Side-chain substitutions in a minibinder against an actinomycete cyclase

The binder covers a largely nonpolar surface of a cyclase from Actinomycetes, made up of a proline-containing loop, the helix that follows it and a neighboring strand.

Target sequence: MAVSGSKEFDVKADPATVMAALVAVERLPEWSSAHKTVTVESTYDDGRPLRVRMTASVVGITDEQVVDYSYDGDKKLEWTLVSSTQQKQQDGSYILTPNADGGTHVEFALTIDPKIPVPGFLVKKAQKMALDTASKGLTKFVEG

Starting binder: SKEEMREIRESLPKMRRELRRILRNPTGENRRKSLNKAIGISGLIAYMEALLAKLEAEDAAANQ

In silico complex, binder last:
Amino acid sequence: MAVSGSKEFDVKADPATVMAALVAVERLPEWSSAHKTVTVESTYDDGRPLRVRMTASVVGITDEQVVDYSYDGDKKLEWTLVSSTQQKQQDGSYILTPNADGGTHVEFALTIDPKIPVPGFLVKKAQKMALDTASKGLTKFVEG
Amino acid sequence: SKEEMREIRESLPKMRRELRRILRNPTGENRRKSLNKAIGISGLIAYMEALLAKLEAEDAAANQ
Repeated sequence: MAVSGSKEFDVKADPATVMAALVAVERLPEWSSAHKTVTVESTYDDGRPLRVRMTASVVGITDEQVVDYSYDGDKKLEWTLVSSTQQKQQDGSYILTPNADGGTHVEFALTIDPKIPVPGFLVKKAQKMALDTASKGLTKFVEG
Repeated sequence: SKEEMREIRESLPKMRRELRRILRNPTGENRRKSLNKAIGISGLIAYMEALLAKLEAEDAAANQ
């Protein structure tokens, strides 16, 4: 069963700076402990990643996945799952809105659905951990 | 917590069956993908078995 959720947080940097961090996908292992390796397989004409291959490890499980990214300027980054060893669905988005302090309000949304019959409460736990890890890691990576 | 234990107990046989199915029919053309899938399922089964044991111990202690 698919599990969806979102987390909102503020980062002390403008949306262009936050987006620049997000599109630097090969640096993802520097701020996301779940990601081990990341390789860009193709790009859009502007150099932003289109297809990205990565290995992730959650609860001791390694997953090799390929995702396709799409963008709306510096306002939004989305991805959908092309293939995965362990998942049949992964959709995610970052929505970036300028806040009053010259920073960015970020909404991170994630939907996951495993291929095998994982107990629902563990899927929910994994999704919550991904949301928490990304919010803390991205903030530190951008602000640090 | 009793609901979590029930969910694990229900899922483990299904996951073990899936692992046996993968191991019975390894693909020759994509052996690496089949191996990675089997390793992932095996690791998750081990995690769930350990979690179930922990939850059962906690439940037993709570009923003293």

The binder's first helix lies against target P117, P119 and F121, while its second meets target I61, I116, V118 and L122. All structures and binding effects here are predictions, and experiments might show something different. Each variant is made from and compared with the template, the best design so far.

1. A first look at E7L/Y47L predicts weaker binding. In the template, binder E7 hydrogen-bonds to the backbone of target G120 and rests on F121, while binder Y47 meets target L122. The variant cannot be placed reliably, and neither leucine can be blamed individually.

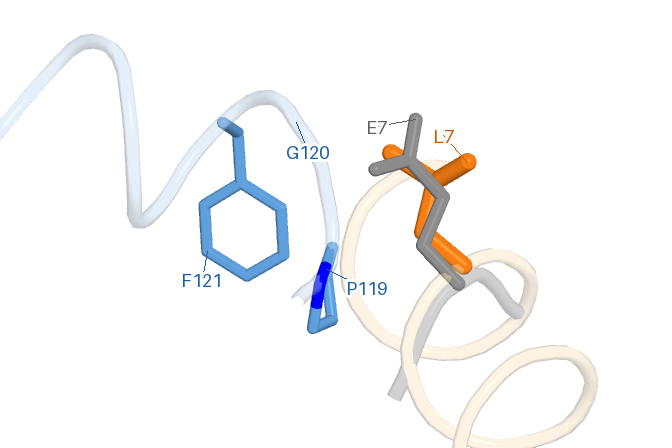
E7L near target P119, G120 and F121, with the old side chain gray, the new one orange and target residues blue. These views use one predicted model apiece and draw its polar contacts as dashes; a bond that most other predictions lack is treated as absent in the text.

2. In the Y47A variant, the predicted interaction with the target is weakened. No dependable bound structure emerges, but alanine lacks the ring that lies against target L122, which suggests that this packing matters.

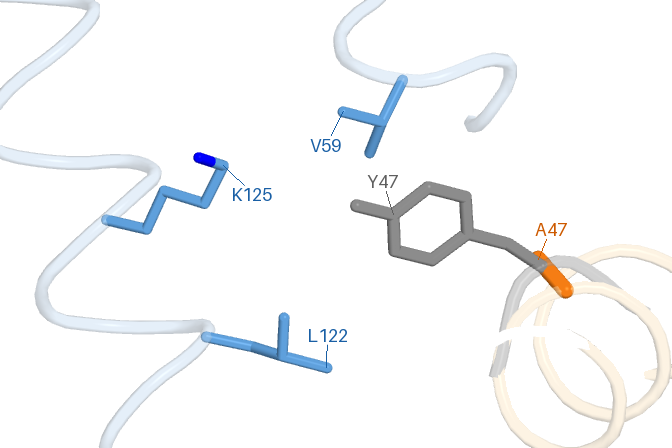
Y47A near target V59, L122 and K125.

3. In terms of predicted binding, E18Y is neither a gain nor a loss. Glutamate only grazes target I116, whereas tyrosine settles against it. The added packing brings no evident benefit, and the starting design remains the template.

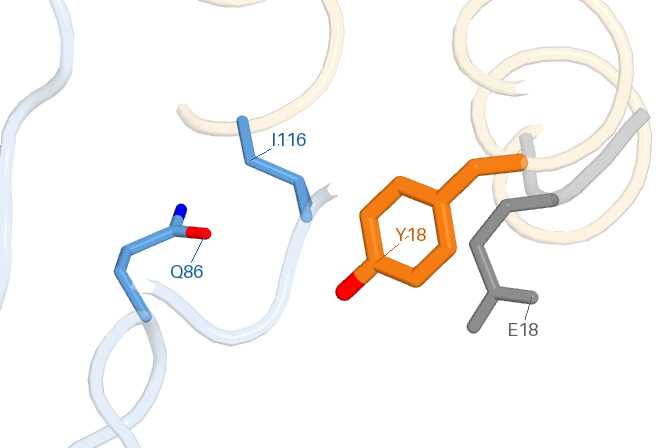
E18Y beside target Q86 and I116.

4. With K33E/L44W, computed binding improves over the template. Binder K33 has no lasting partner, but E33 forms a salt bridge with target K115. Tryptophan keeps target V118 and trades I61 for V59, L122 and V123. Elsewhere, binder E4 pairs with target K125 and binder N36 engages target T85 and Q86, while binder E7, S11 and K14 lose contacts. Both substitutions are carried forward, their contributions unresolved.

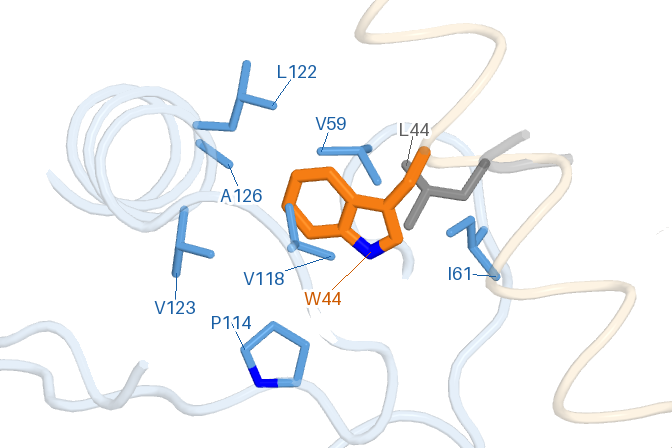
L44W among target V59, I61, V118, L122 and V123.

5. On a first look, E7K seems to help predicted binding. Glutamate touches target P119 and F121, and lysine keeps only F121. Binder S11 and M15 gain target P119 and V118, respectively, so the first helix may sit better along the loop. This variant becomes the template.

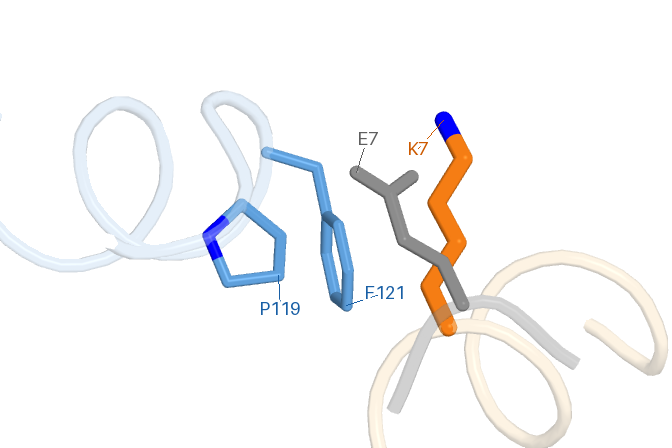
E7K beside target P119 and F121.

6. In the E4F variant, the modelled interaction is preserved. Phenylalanine still touches target F121, but replaces the salt bridge to target K125 with packing against that lysine. Gains and losses here and elsewhere may cancel, and the template keeps E4.

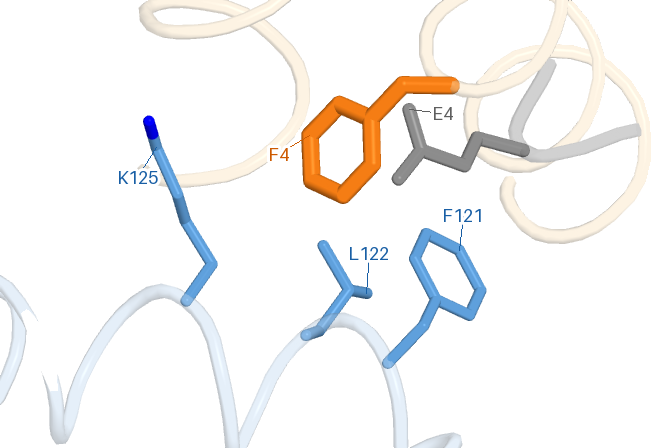
E4F near target F121, L122 and K125.

7. In terms of predicted binding, I8K/N36E is a large step backward, and the variant's placement is uncertain. Lysine introduces charge where binder I8 meets the ring of target F121. Glutamate replaces an asparagine that rests on target T85 and makes a backbone hydrogen bond with Q86. Either change could be responsible.

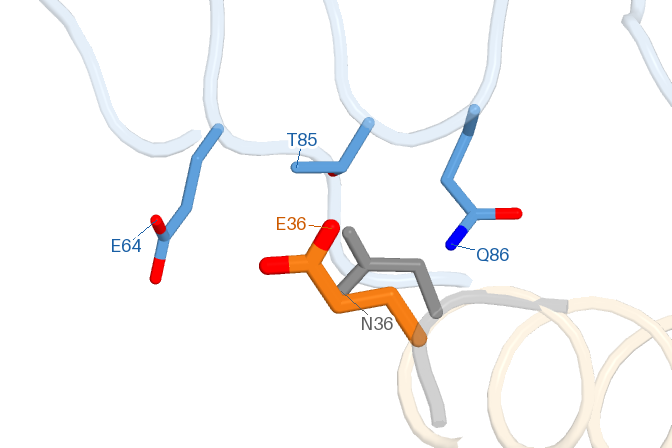
N36E laid onto the template's pose, near target E64, T85 and Q86.

8. With W44L, computed binding improves. Tryptophan touches target I61, P114, I116, V118 and L122, while leucine keeps just I61 and V118, so fit may matter more than reach. Binder Y47 also leaves target L122 and gains G60. Leucine returns to the template, and the result suggests that K33E supplies the gain in variant 4.

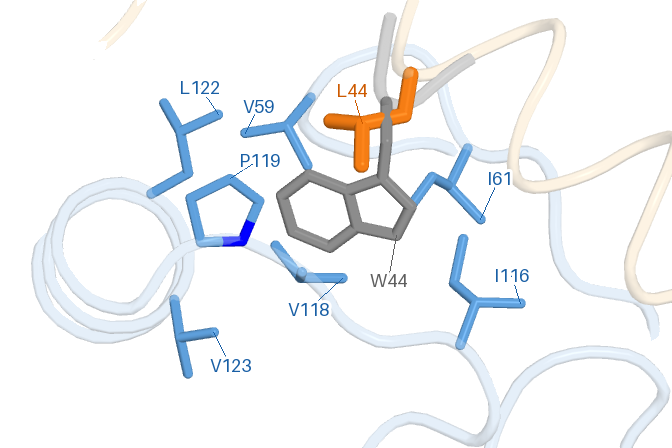
W44L among target I61, I116, V118 and L122.

9. At first pass, I41V seems neutral for predicted binding. Both branched side chains lie against target I116, so isoleucine's extra carbon appears dispensable. The template retains I41.

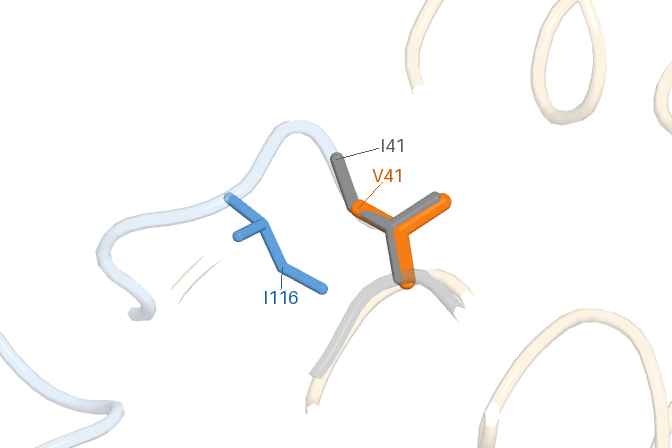
I41V beside target I116.

10. In the E18L/I39R variant, the predicted interaction is strengthened. Leucine presses against target P117, which glutamate only brushes, although binder S11 and M15 lose their loop contacts. Binder position 39 has no steady partner before or after. A nonpolar side chain plausibly suits the proline ring, but the two effects are not separated, and both substitutions enter the template.

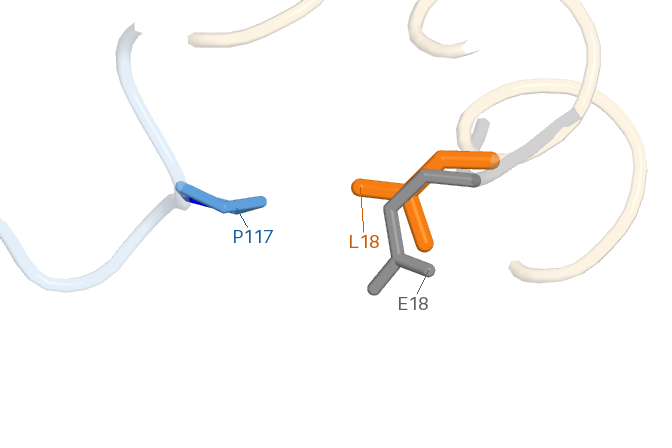
E18L beside target P117.

11. For predicted binding, Y47R/L51E is a major setback. Arginine keeps tyrosine's contact with target G60 but loses V59. Binder L51 only skims target L122 and K125, whereas E51 forms a salt bridge with K125. The ion pair apparently cannot make up for the loss of nonpolar surface.

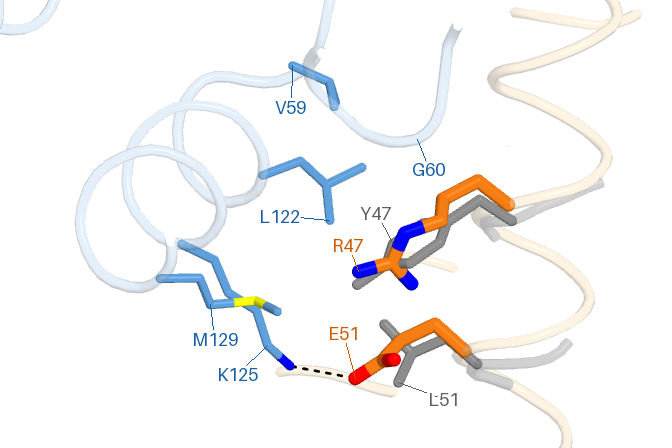
Y47R/L51E near target V59, G60, L122 and K125.

12. With L44K/L51R, computed binding deteriorates sharply, leaving no trustworthy arrangement of the complex. Lysine would put a charge where leucine meets nonpolar target I61 and V118, and arginine might be repelled by target K125. Both explanations are inferred from the template.

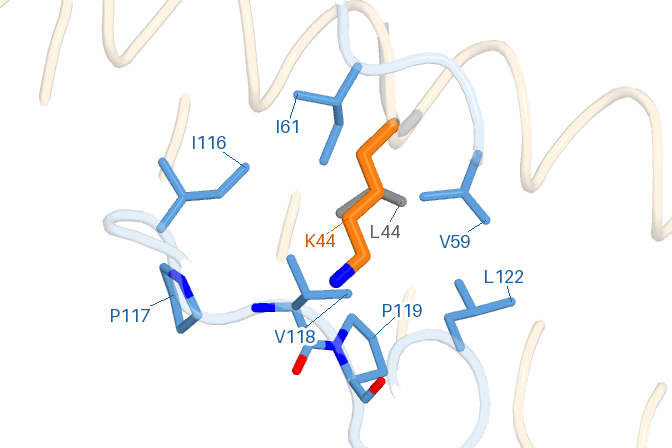
L44K laid onto the template's pose, among target I61, V118 and L122.

13. A first look at L44F/L51D predicts a loss of binding. Phenylalanine keeps leucine's partners and adds target V59, P119 and L122, while aspartate pairs with target K125. Binder Y47, however, loses target G60. Crowding by the ring or the cost of drawing aspartate out of water may outweigh the new contacts.

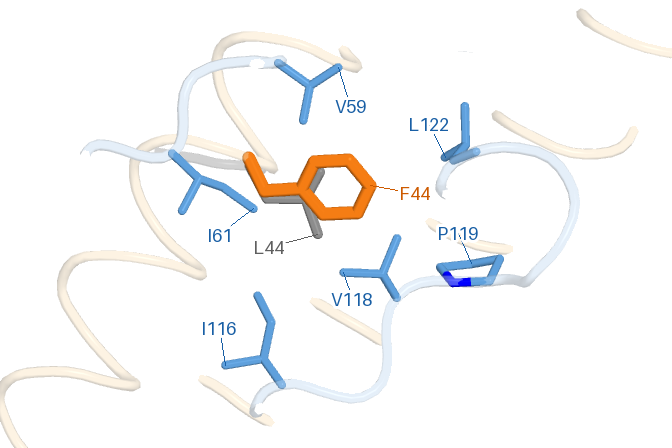
L44F among target V59, I61, V118, P119 and L122.

14. In the Y47M variant, the modelled interaction is weakened. Methionine retains target V59 and G60 and adds L122, so the contacts alone do not explain the loss. Together with Y47A, the result suggests that tyrosine's flat, rigid ring is useful here.

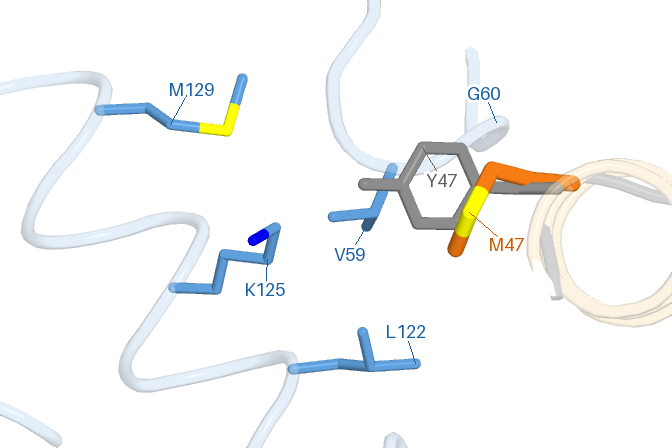
Y47M near target V59, G60 and L122.

15. In terms of predicted binding, K7L is level with the template. Leucine lies against target F121 as lysine does, suggesting that the positive charge is not essential. The template keeps K7.

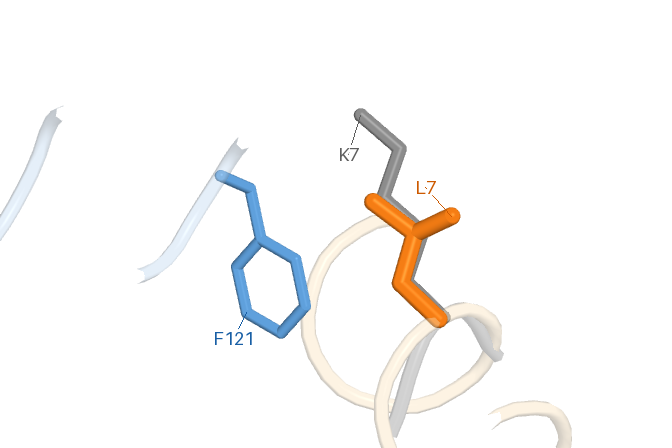
K7L beside target F121.

16. With L18I/K37M, computed binding holds steady. Isoleucine touches target P117 more lightly than leucine, and methionine takes over lysine's packing against target I116. Both offer hydrocarbon to the loop, which may explain the tolerance, but neither is carried forward.

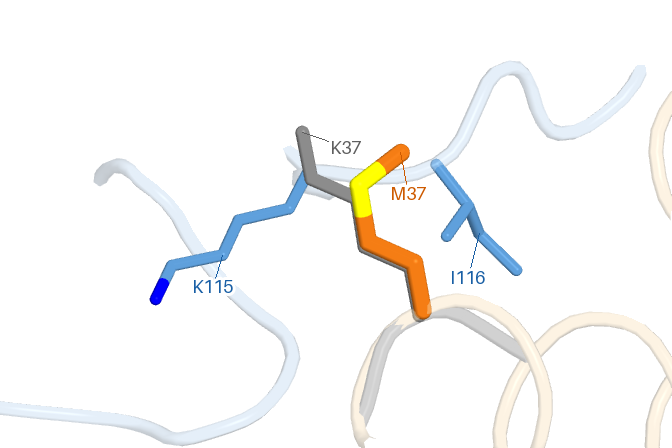
K37M beside target K115 and I116.

17. At first pass, K7V seems to leave predicted binding unchanged. Valine maintains the contact with target F121, while binder M15 and M48 pick up target P117 and P119, respectively. The template stays as it is. Since lysine, leucine and valine fare alike, the gain in variant 5 may come from removing glutamate.

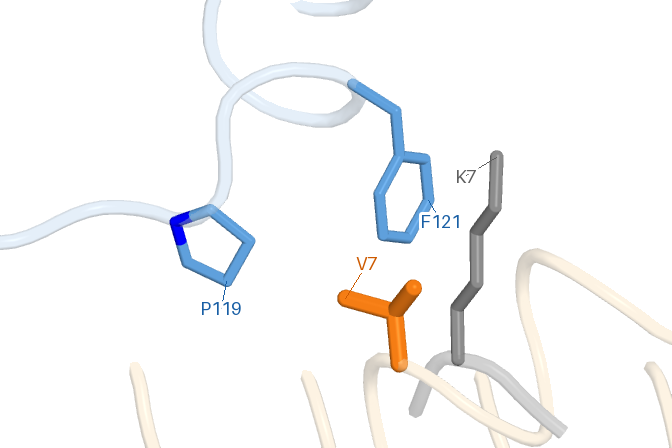
K7V beside target P119 and F121.

18. In the E33D/Y47K variant, the predicted interaction is greatly weakened. The shorter aspartate loses the salt bridge to target K115, while lysine gives up target V59 and scarcely reaches G60. The binder shifts: its S11, K14 and M15 gain loop contacts, but its L18 and N36 lose their partners. Disturbing two well-separated points on the second helix may unseat it.

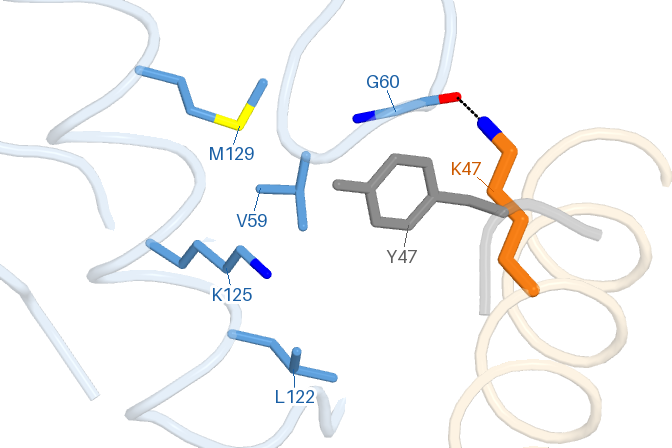
Y47K near target V59, G60, L122 and K125.

The best design overall is variant 10, which carries E7K/E18L/K33E/I39R and is predicted to bind far better than the start.

Final binder: SKEEMRKIRESLPKMRRLLRRILRNPTGENRRESLNKARGISGLIAYMEALLAKLEAEDAAANQ

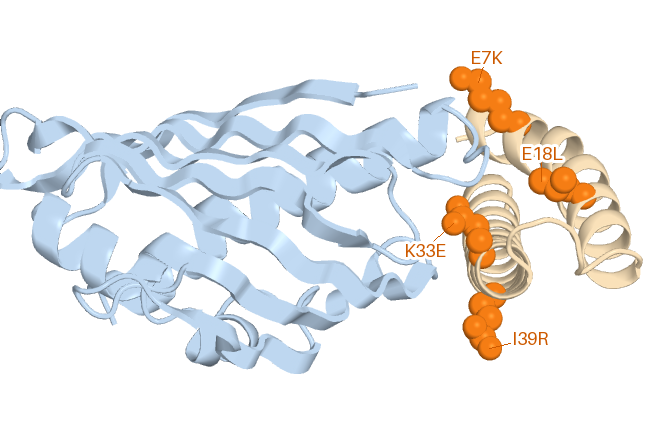
The final complex, with the target pale blue, the binder pale orange and side chains that differ from the start as orange spheres.

The predictions favor a binder with a nonpolar center: L44 against target I61 and V118, Y47 against target V59 and G60, M48 against target L122, and isoleucine or valine at 41 against target I116. On the first helix, I8 and a lysine or aliphatic residue at 7 cover target F121, while L18 meets target P117. Polar contacts complete the modelled interface, with binder E33 reaching target K115 and binder N36 engaging target T85 and Q86.

The predictions disfavor replacing binder Y47 or enlarging L44 to tryptophan. Variants with new charges at binder positions 8, 36, 44 or 51 also fare poorly, although each carries a second substitution. A salt bridge to target K125 appears to be a poor trade for well-fitted nonpolar packing.